The target is a bacterial polymerase beta nucleotidyltransferase domain-containing protein.

Target sequence: MRIVTTQYVGQLKTDPLPGDKTTLEDRSLAQITAILAEAFQDKSCSFYLFGSRATGTNNPVSDFDIAIETADDISGELSLAREHLEESNIPYIVDLVDLQATSSEFASKVQQEGFVLWRN

Starting nanobody, numbered sequentially along the chain: EVQLVESGGGLVQPGGSLRLSCAASGYTIIGFSMGWYRQAPGKGREFVAAISTGGSTNYADSVKGRFTISRDNSKNTVYLQMNSLRAEDTAVYYCAALLEGLNRAIYWGQGTQVTVSS

Here is the predicted structure of the unmutated complex.
């Protein structure tokens, strides 16, 4: 059984909980989201969190592994996003993966085990 | 850093209407779900309405049919149109930005007071 925290697949709950404390991890993910949303605003994409943070097997210093599902050529957007992430004060390594550049087996695994963070 | 600033609150009679605005700065709201929450004196903060990145909406049962949430990404702003207001709608209304996949509010505004009273 995969250990997962409080995560949900692209669907709003009826009662988002007031009072939850914002962690450095959460603030960092919000910064990542903002950078990616800006860079990819003109592209049709789905963004997945995958890897140890998605399965709940991460430690405090684990990378953020973000996969991008799209039919579009995103080479320019990907380059821009990586540059902005590098220039940011985010205290984690952020790995961006274009699922088009991976095997179909890997892409399927990401979609099964990962979380949809949002869709453009 | 995202800053969320609510406006449009005030004193209104029962049956009246108000439109709340929430202007975001620092980052685009495109990647975030946006929501409205409220807190009446002596009570916990409760969910009112949310709008996803794709525009899908969700409402608390107590406000369905009376309140409408909308977003204008080009203005980096989210709105709450409140119609047919009742005394029980009296509260401080807070805007929030949510990480959609986690359904967790990350940024909160300072709140705007809505008072429904004769």
């Amino acid at each position: 059984m995969r250990i997962v925290t409080t995560q949900y697949v692209g669907q709003l709950k009826t009662d988002p909980l007031p009072g939850d404390k914002t962690t450095l991890e959460d603030r960092s993910l919000a910064q990542i989201t903002a950078i990616l949303a800006e860079a990819f605003q003109d592209k049709s994409c789905s963004f997945y969190l995958f890897g140890s943070r998605a399965t709940g097997t991460n430690n405090p210093v684990s990378d953020f592994d973000i996969a991008i599902e799209t039919a579009d050529d995103i080479s320019g957007e990907l380059s821009l996003a990586r540059e902005h992430l590098e220039e940011s004060n985010i205290p984690y390594i952020v790995d961006l993966v274009d699922l088009q550049a991976t095997s179909s087996e890997f892409a399927s695994k990401v979609q099964q085990e990962g979380f949809v963070l949002w869709r453009n | 850093e995202v800053q969320l600033v609510e406006s449009g609150g005030g004193l209104v009679q029962p049956g009246g209407s108000l439109r709340l605005s929430c202007a975001a700065s620092g980052y685009t709201i495109i990647g975030f779900s946006m929501g409205w929450y409220r807190q009446a004196p002596g009570k916990g903060r409760e969910f009112v309405a949310a709008i996803s990145t794709g525009g899908s909406t969700n409402y608390a049962d107590s406000v369905k049919g009376r309140f409408t949430i909308s977003r204008d990404n080009s203005k980096n702003t989210v709105y709450l149109q409140m119609n047919s207001l009742r005394a029980e709608d009296t509260a401080v209304y807070y805007c929030a930005a949510l990480l959609e996949g986690l359904n967790r509010a990350i940024y909160w505004g300072q709140g705007t007071q809505v008072t429904v009273s004769s």

All structures and outcomes here are computed predictions, and none has been checked by experiment.

## Three positions in CDR3

Q: What do Glu100→Ile, Leu102→Asn and Arg104→Pro do to the starting nanobody?

A: The variant scores far below the start, with no reliable pose. Binder residues 100 and 102 originally only graze the target, but Arg104 forms a salt bridge with target Asp26. Proline cannot pair with that charge and constrains the loop, making it a plausible, though unisolated, cause.

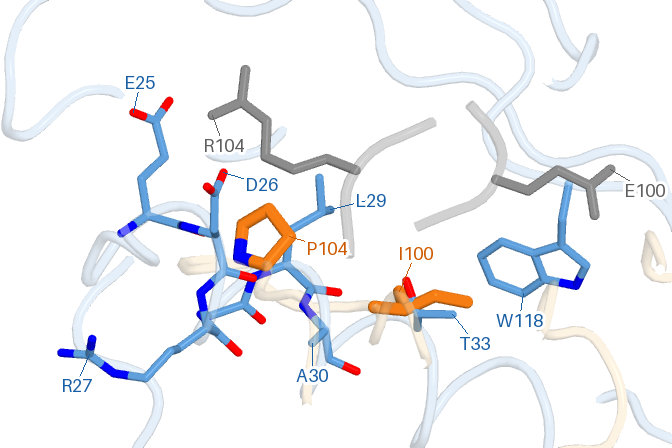
Arg104→Pro and Glu100→Ile, overlaid on the earlier pose near target Asp26, Leu29 and Trp118, with old side chains gray, new ones orange and target residues blue. Throughout, dashed lines are the polar contacts of just the one model drawn; some don't hold up in repeat predictions, and the text doesn't count them.

## Positions 27, 98 and 102

Q: How about Tyr27→Asn, Leu98→Tyr and Leu102→Glu?

A: They underperform badly in silico, leaving the pose uncertain. In the current lead, CDR1's Tyr27 rests on the target's helical Ala34, while binder Leu98 has no stable contact. Asparagine offers less surface than the ring, though any of the three swaps could be responsible.

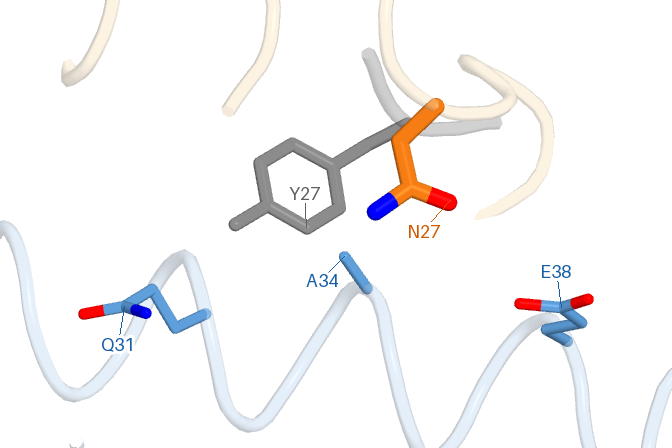
Tyr27→Asn, overlaid on the earlier pose beside target Gln31, Ala34 and Glu38.

## Basic side chains

Q: What follows from Gly31→Arg, Leu102→Arg and Arg104→Lys?

A: Binding is predicted to be much weaker, and no convincing pose emerges. Lysine keeps the charge that pairs with target Asp26, but the new arginines add bulk and charge, one where binder Gly31 skims target Thr33, Ala37 and Trp118. Crowding there is one possibility.

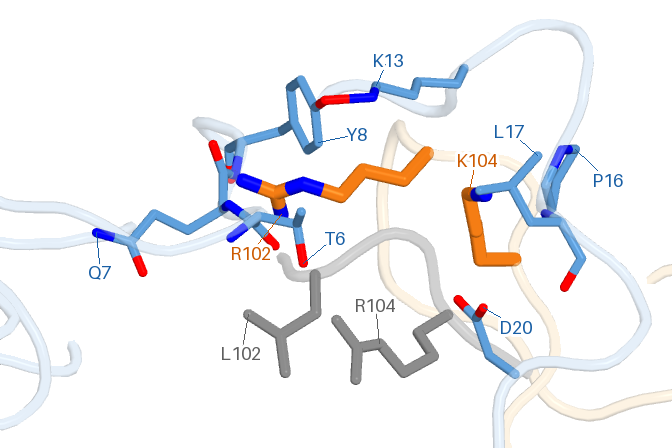
Leu102→Arg and Arg104→Lys, overlaid on the earlier pose with target Tyr8, Lys13 and Asp20.

## Position 33

Q: What does Ser33→Gln do alone?

A: It scores below the current lead. This CDR1 serine has no consistent target contact, and the variant has no dependable pose, so the contacts leave the drop unexplained.

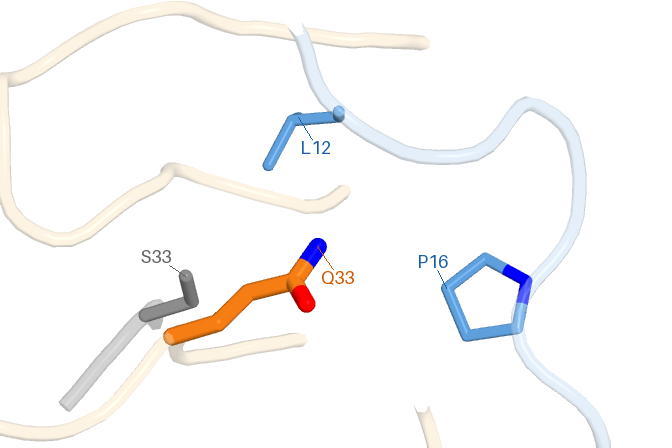
Ser33→Gln with target Leu12 and Pro16.

## Positions 51 and 101

Q: How does Ile51→Leu with Gly101→Arg fare?

A: The pair is predicted to bind more weakly, without a settled pose. Binder Ile51 makes no lasting contact, but CDR3's Gly101 shares a backbone hydrogen bond with the target's strand residue Leu117. A charged arginine may suit that nonpolar neighborhood poorly.

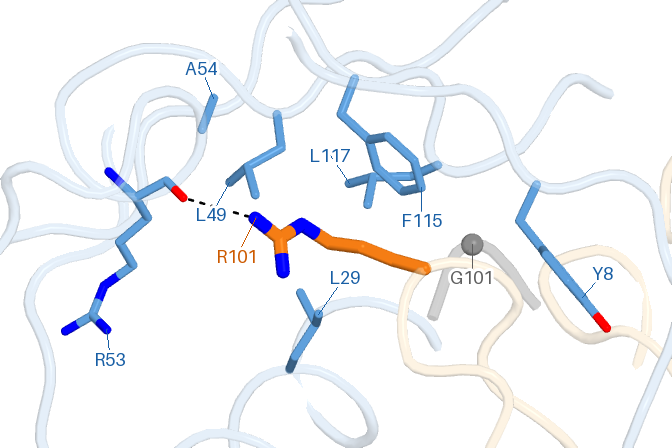
Gly101→Arg near target Leu49, Phe115 and Leu117.

## Positions 32 and 101

Q: What happens with Phe32→Tyr and Gly101→Leu?

A: This variant falls far below the current lead in silico and cannot be placed reliably. Binder Phe32 lies against Ala30, Thr33 and Ala34 of the target helix, where an added hydroxyl might lack room or a partner. Leucine could also disturb the backbone bond to target Leu117.

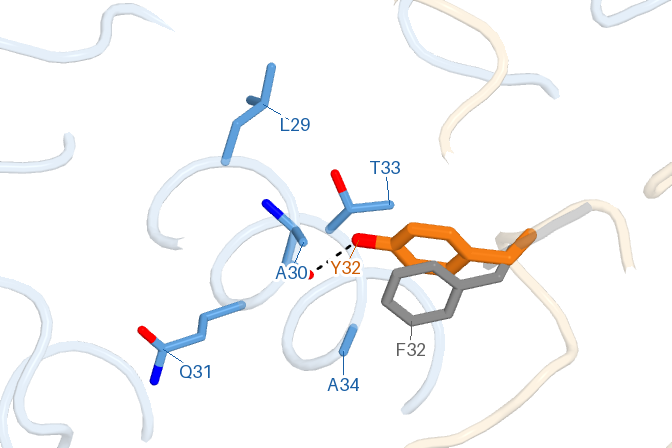
Phe32→Tyr beside target Ala30, Thr33 and Ala34.

## Position 50

Q: What is the effect of Ala50→Pro?

A: Predicted binding weakens sharply, and the pose becomes doubtful. Binder Ala50, at the start of CDR2, has no steady hold on the target. Proline lacks a backbone NH, so it may disrupt the nanobody's own structure.

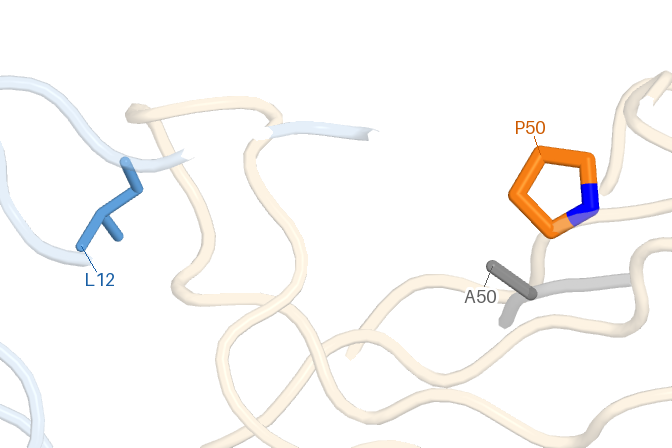
Ala50→Pro with target Leu12.

## Positions 50, 101 and 102

Q: What comes of Ala50→Val, Gly101→Ile and Leu102→Ser?

A: The variant outperforms in silico and becomes the current lead. Binder Ile101 nestles against target Leu49, Phe115 and Leu117, a nonpolar strand patch where glycine offered only a backbone bond. Binder Val50 reaches target Val9, while Ser102 gives up leucine's faint contacts. Elsewhere, binder Thr53 meets target Trp118 and binder Leu99 meets target Asp26.

Filling the patch is an attractive explanation, but no swap is isolated. The earlier variant with leucine at 101 fared poorly, perhaps through its different branching or its companion swap.

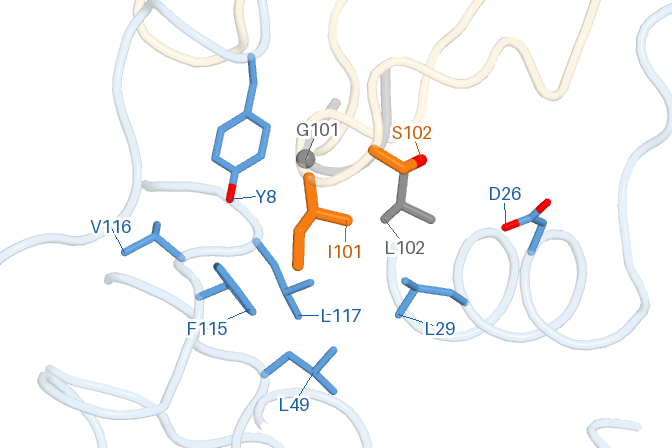
Gly101→Ile and Leu102→Ser among target Tyr8, Leu49, Phe115 and Leu117.

## An acid at 31

Q: How does the current lead respond to Gly31→Glu?

A: It is predicted to bind far more weakly, with no trustworthy pose. The binder's glycine sits just within reach of target Thr33, Ala37 and Trp118. Glutamate is probably too long or too charged for that largely nonpolar space.

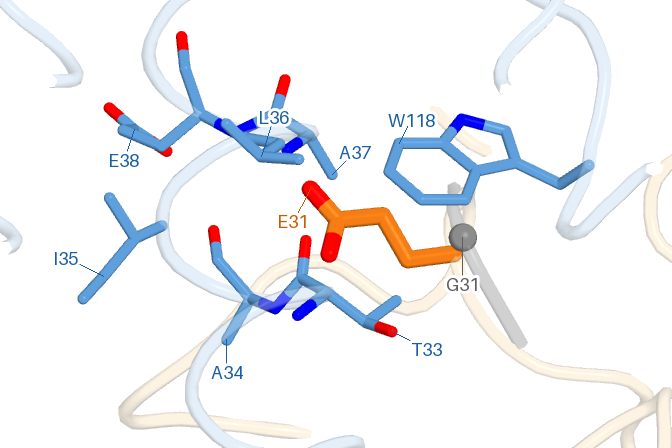
Gly31→Glu, overlaid on the earlier pose near target Thr33, Ala37 and Trp118.

## Position 53

Q: And Thr53→Asp, in CDR2?

A: The variant scores far below the current lead and has no clear placement. Binder Thr53 leans on target Trp118. Aspartate would put a negative charge beside that aromatic ring, where shedding water is likely to be costly.

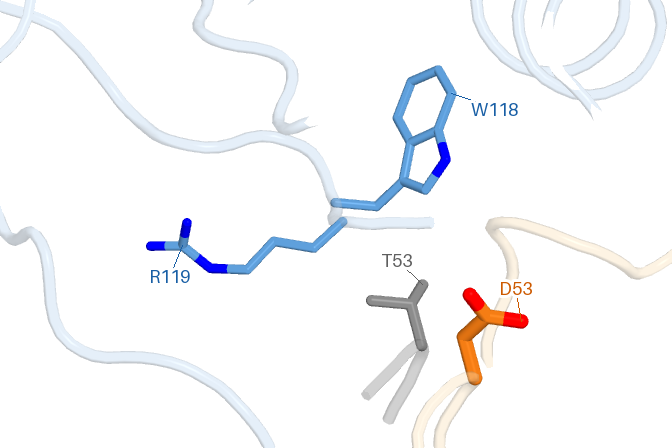
Thr53→Asp beside target Trp118 and Arg119.

## Positions 32 and 99

Q: What do Phe32→Tyr and Leu99→Asp do together?

A: They underperform by a wide margin in silico, leaving no credible pose. Both sites face the target helix: binder Phe32 covers target Ala30 and Thr33, and binder Leu99 covers target Asp26, Leu29 and Ala30. Aspartate would remove nonpolar packing and might repel target Asp26, though tyrosine may share the blame.

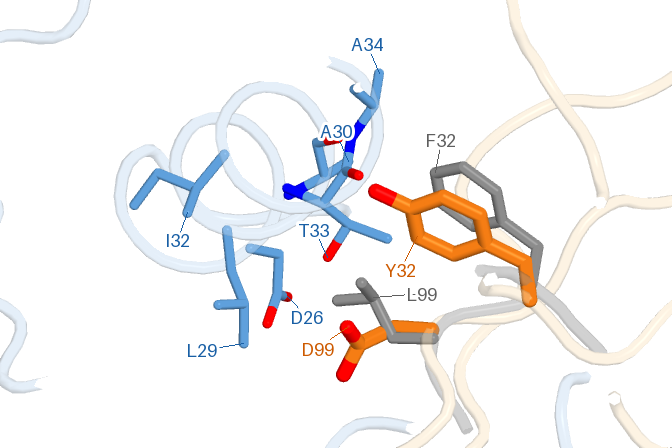
Phe32→Tyr and Leu99→Asp, overlaid on the earlier pose along target Asp26, Leu29, Ala30 and Thr33.

## Positions 31, 33 and 103

Q: Where do Gly31→Tyr, Ser33→Ala and Asn103→Gly lead?

A: To much weaker predicted binding and an unresolved pose. Binder Ser33 only brushes target Val9, but binder Asn103 hydrogen-bonds to the backbone of target Tyr8 and touches target Leu12. Glycine removes that side chain, while tyrosine may overfill the space at 31.

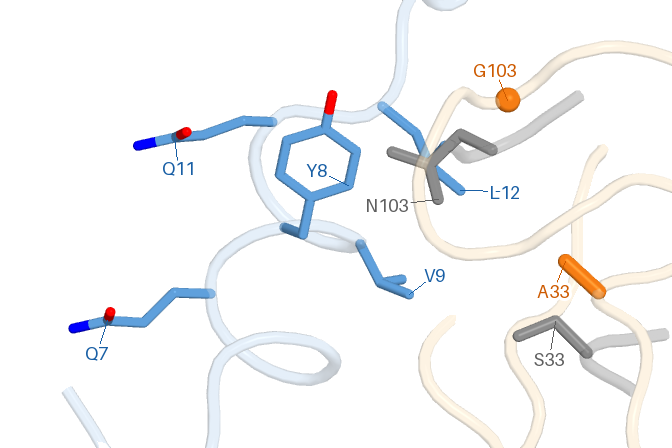
Asn103→Gly and Ser33→Ala near target Tyr8, Val9 and Leu12.

## A methyl at 31

Q: What does Gly31→Ala change?

A: It is predicted to bind more tightly and takes over as the current lead. Alanine sits against target Thr33 and Ala34, replacing glycine's glancing contacts. A methyl seems to fit where larger groups did not.

The pose also shifts. Binder Ile30 gains a backbone hydrogen bond to target Trp118, and binder Ile101 adds target Val116. Binder Thr28, Phe32 and Thr53 lose contact with target Ala37, Thr33 and Trp118, respectively, so the threonine's touch on that ring appears dispensable.

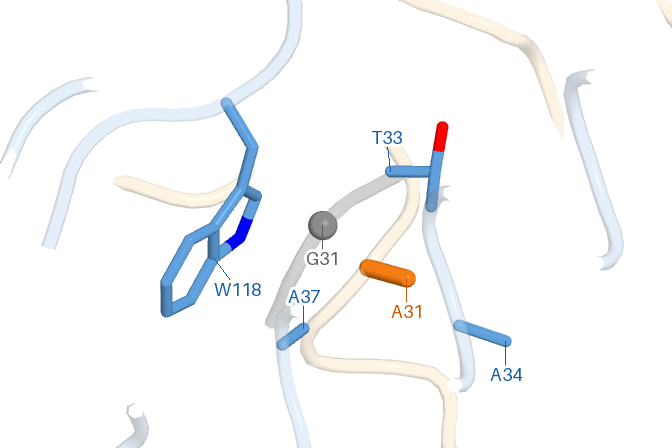
Gly31→Ala among target Thr33, Ala34, Ala37 and Trp118.

## Positions 50, 101 and 107

Q: How do Val50→Ala, Ile101→Phe and Tyr107→Phe compare?

A: They score far below the current lead. Binder Ile101 touches target Tyr8, Leu49, Phe115, Val116 and Leu117 and forms backbone hydrogen bonds with target Val9 and Gly10. Phenylalanine rests only on target Leu29 and Leu117, suggesting that the ring fits poorly.

Meanwhile, binder Ala50 loosens its hold on target Leu12, and binder Leu99 loses target Leu29. Binder Phe107 keeps tyrosine's contact with target Ala30.

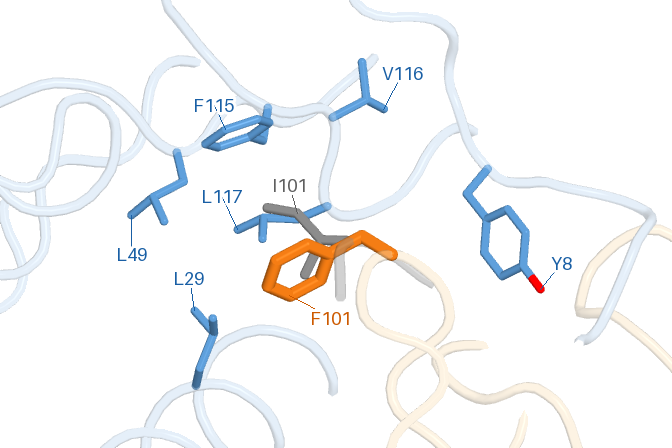
Ile101→Phe with target Leu29, Leu49, Phe115 and Leu117.

## Amides and acids in CDR3

Q: What about Glu100→Gln with Asn103→Asp?

A: The pair underperforms the current lead in silico. Binder residue 100 stays marginal, while binder residue 103 moves from target Lys13 to Leu12. Binder Ile101 loses its backbone bond with target Val9, hinting at a poorer fit to the target's N-terminal stretch.

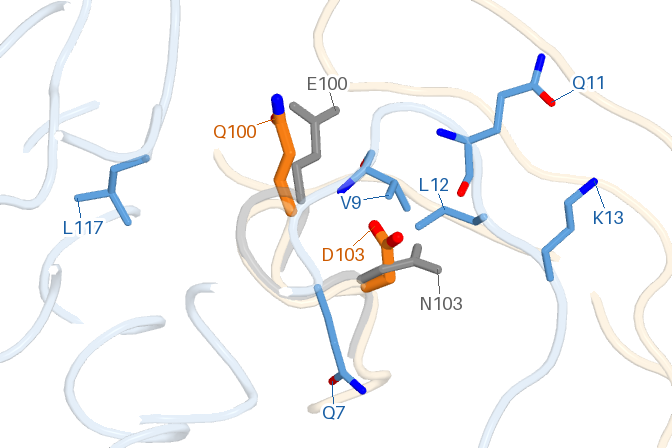
Asn103→Asp and Glu100→Gln near target Val9, Leu12 and Lys13.

## Smaller nonpolar side chains

Q: What is the result of Phe32→Leu and Leu99→Val?

A: Modelled binding drops steeply, and no firm pose remains. Binder Phe32 covers target Ala30 and Ala34, and binder Leu99 covers target Leu29 and Ala30. Both swaps stay nonpolar, so size and shape probably matter along this helix.

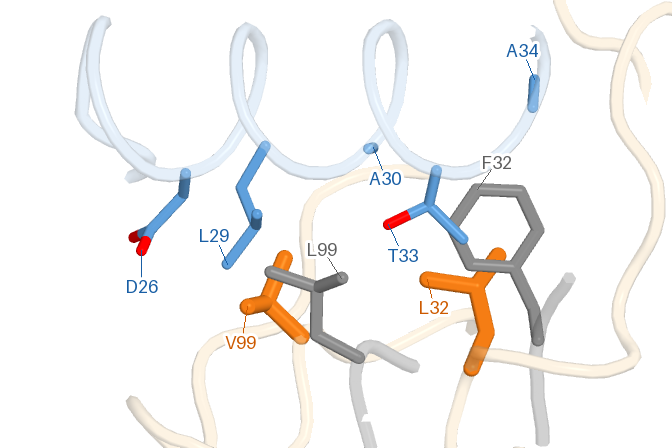
Leu99→Val and Phe32→Leu against target Leu29, Ala30 and Ala34.

## Positions 31, 50 and 106

Q: How do Ala31→Pro, Val50→Ala and Ile106→Leu perform?

A: The variant scores far below the current lead, in a shifted pose. Binder Pro31 keeps target Thr33 but trades Ala34 for Ala37 and Trp118. Neighboring binder Ile30 loses target Ala37, Gln41 and its backbone bond to Trp118, possibly because proline reshapes CDR1.

Binder Leu106 retains target Thr22 but loses Asp26 and Ala30, which may also hurt. Binder Ala50 still reaches target Leu12.

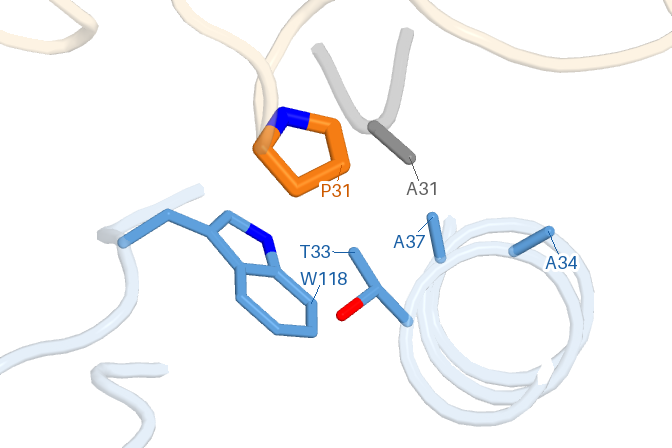
Ala31→Pro beside target Thr33, Ala34, Ala37 and Trp118.

## Positions 28 and 102

Q: What do Thr28→Ser and Ser102→Leu bring?

A: The variant is predicted to bind more tightly, so both swaps are kept. Where threonine only skimmed target Glu38, binder Ser28 lies against it and makes a backbone hydrogen bond. Binder Leu102 trades serine's contact with target Tyr8 for Met1, Ile3 and Asp26, a partly nonpolar surface that suits leucine.

Binder Ile101 now touches target Ile3 and pairs backbones with Val4, giving up Tyr8 and the Val9 bond. Binder Asn103 also reaches target Val4, while binder Val50 loses target Leu12. Either swap could drive the gain.

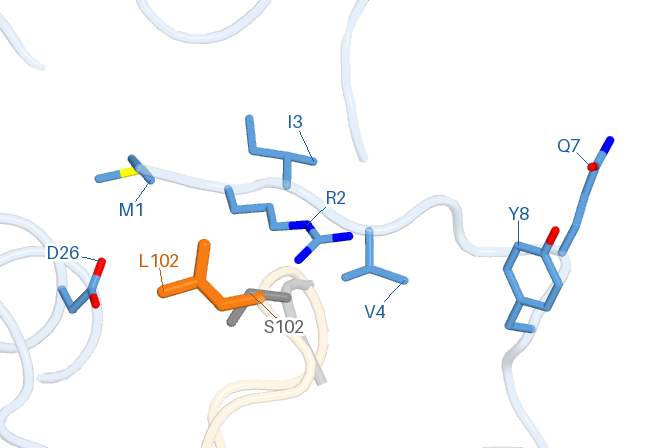
Ser102→Leu with target Met1, Ile3, Tyr8 and Asp26.

## The design and its target

That variant is the best overall, scoring far above the start with a confidently predicted interface. It carries Thr28→Ser, Gly31→Ala, Ala50→Val and Gly101→Ile, with the original Leu102 restored.

Final sequence: EVQLVESGGGLVQPGGSLRLSCAASGYSIIAFSMGWYRQAPGKGREFVAVISTGGSTNYADSVKGRFTISRDNSKNTVYLQMNSLRAEDTAVYYCAALLEILNRAIYWGQGTQVTVSS

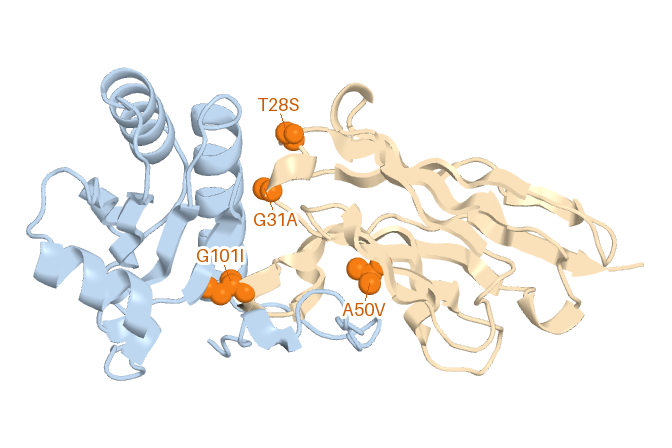
The final complex, with the target pale blue, the binder pale orange and side chains that differ from the start as orange spheres.

The predictions favor close nonpolar coverage of the target helix, supplied by binder Tyr27, Ile30, Phe32, Leu99, Ile106 and Tyr107. Alanine at binder position 31 is the one improvement isolated by a single swap. Backbone hydrogen bonds from binder Ser28 and Ile30 and a salt bridge from binder Arg104 to target Asp26 complete this face.

At the target's strand patch of Leu49, Phe115 and Leu117, they favor isoleucine at binder position 101. Its neighbors Leu102 and Asn103 hold the target's N-terminal stretch, although the partners there change between models.

They disfavor glutamate at binder position 31, aspartate at 53, glutamine at 33 and proline at 50. With less certainty, because the swaps came in groups, they argue against bulk or proline at 31, altering Phe32 or Leu99, and putting arginine, leucine or phenylalanine at 101.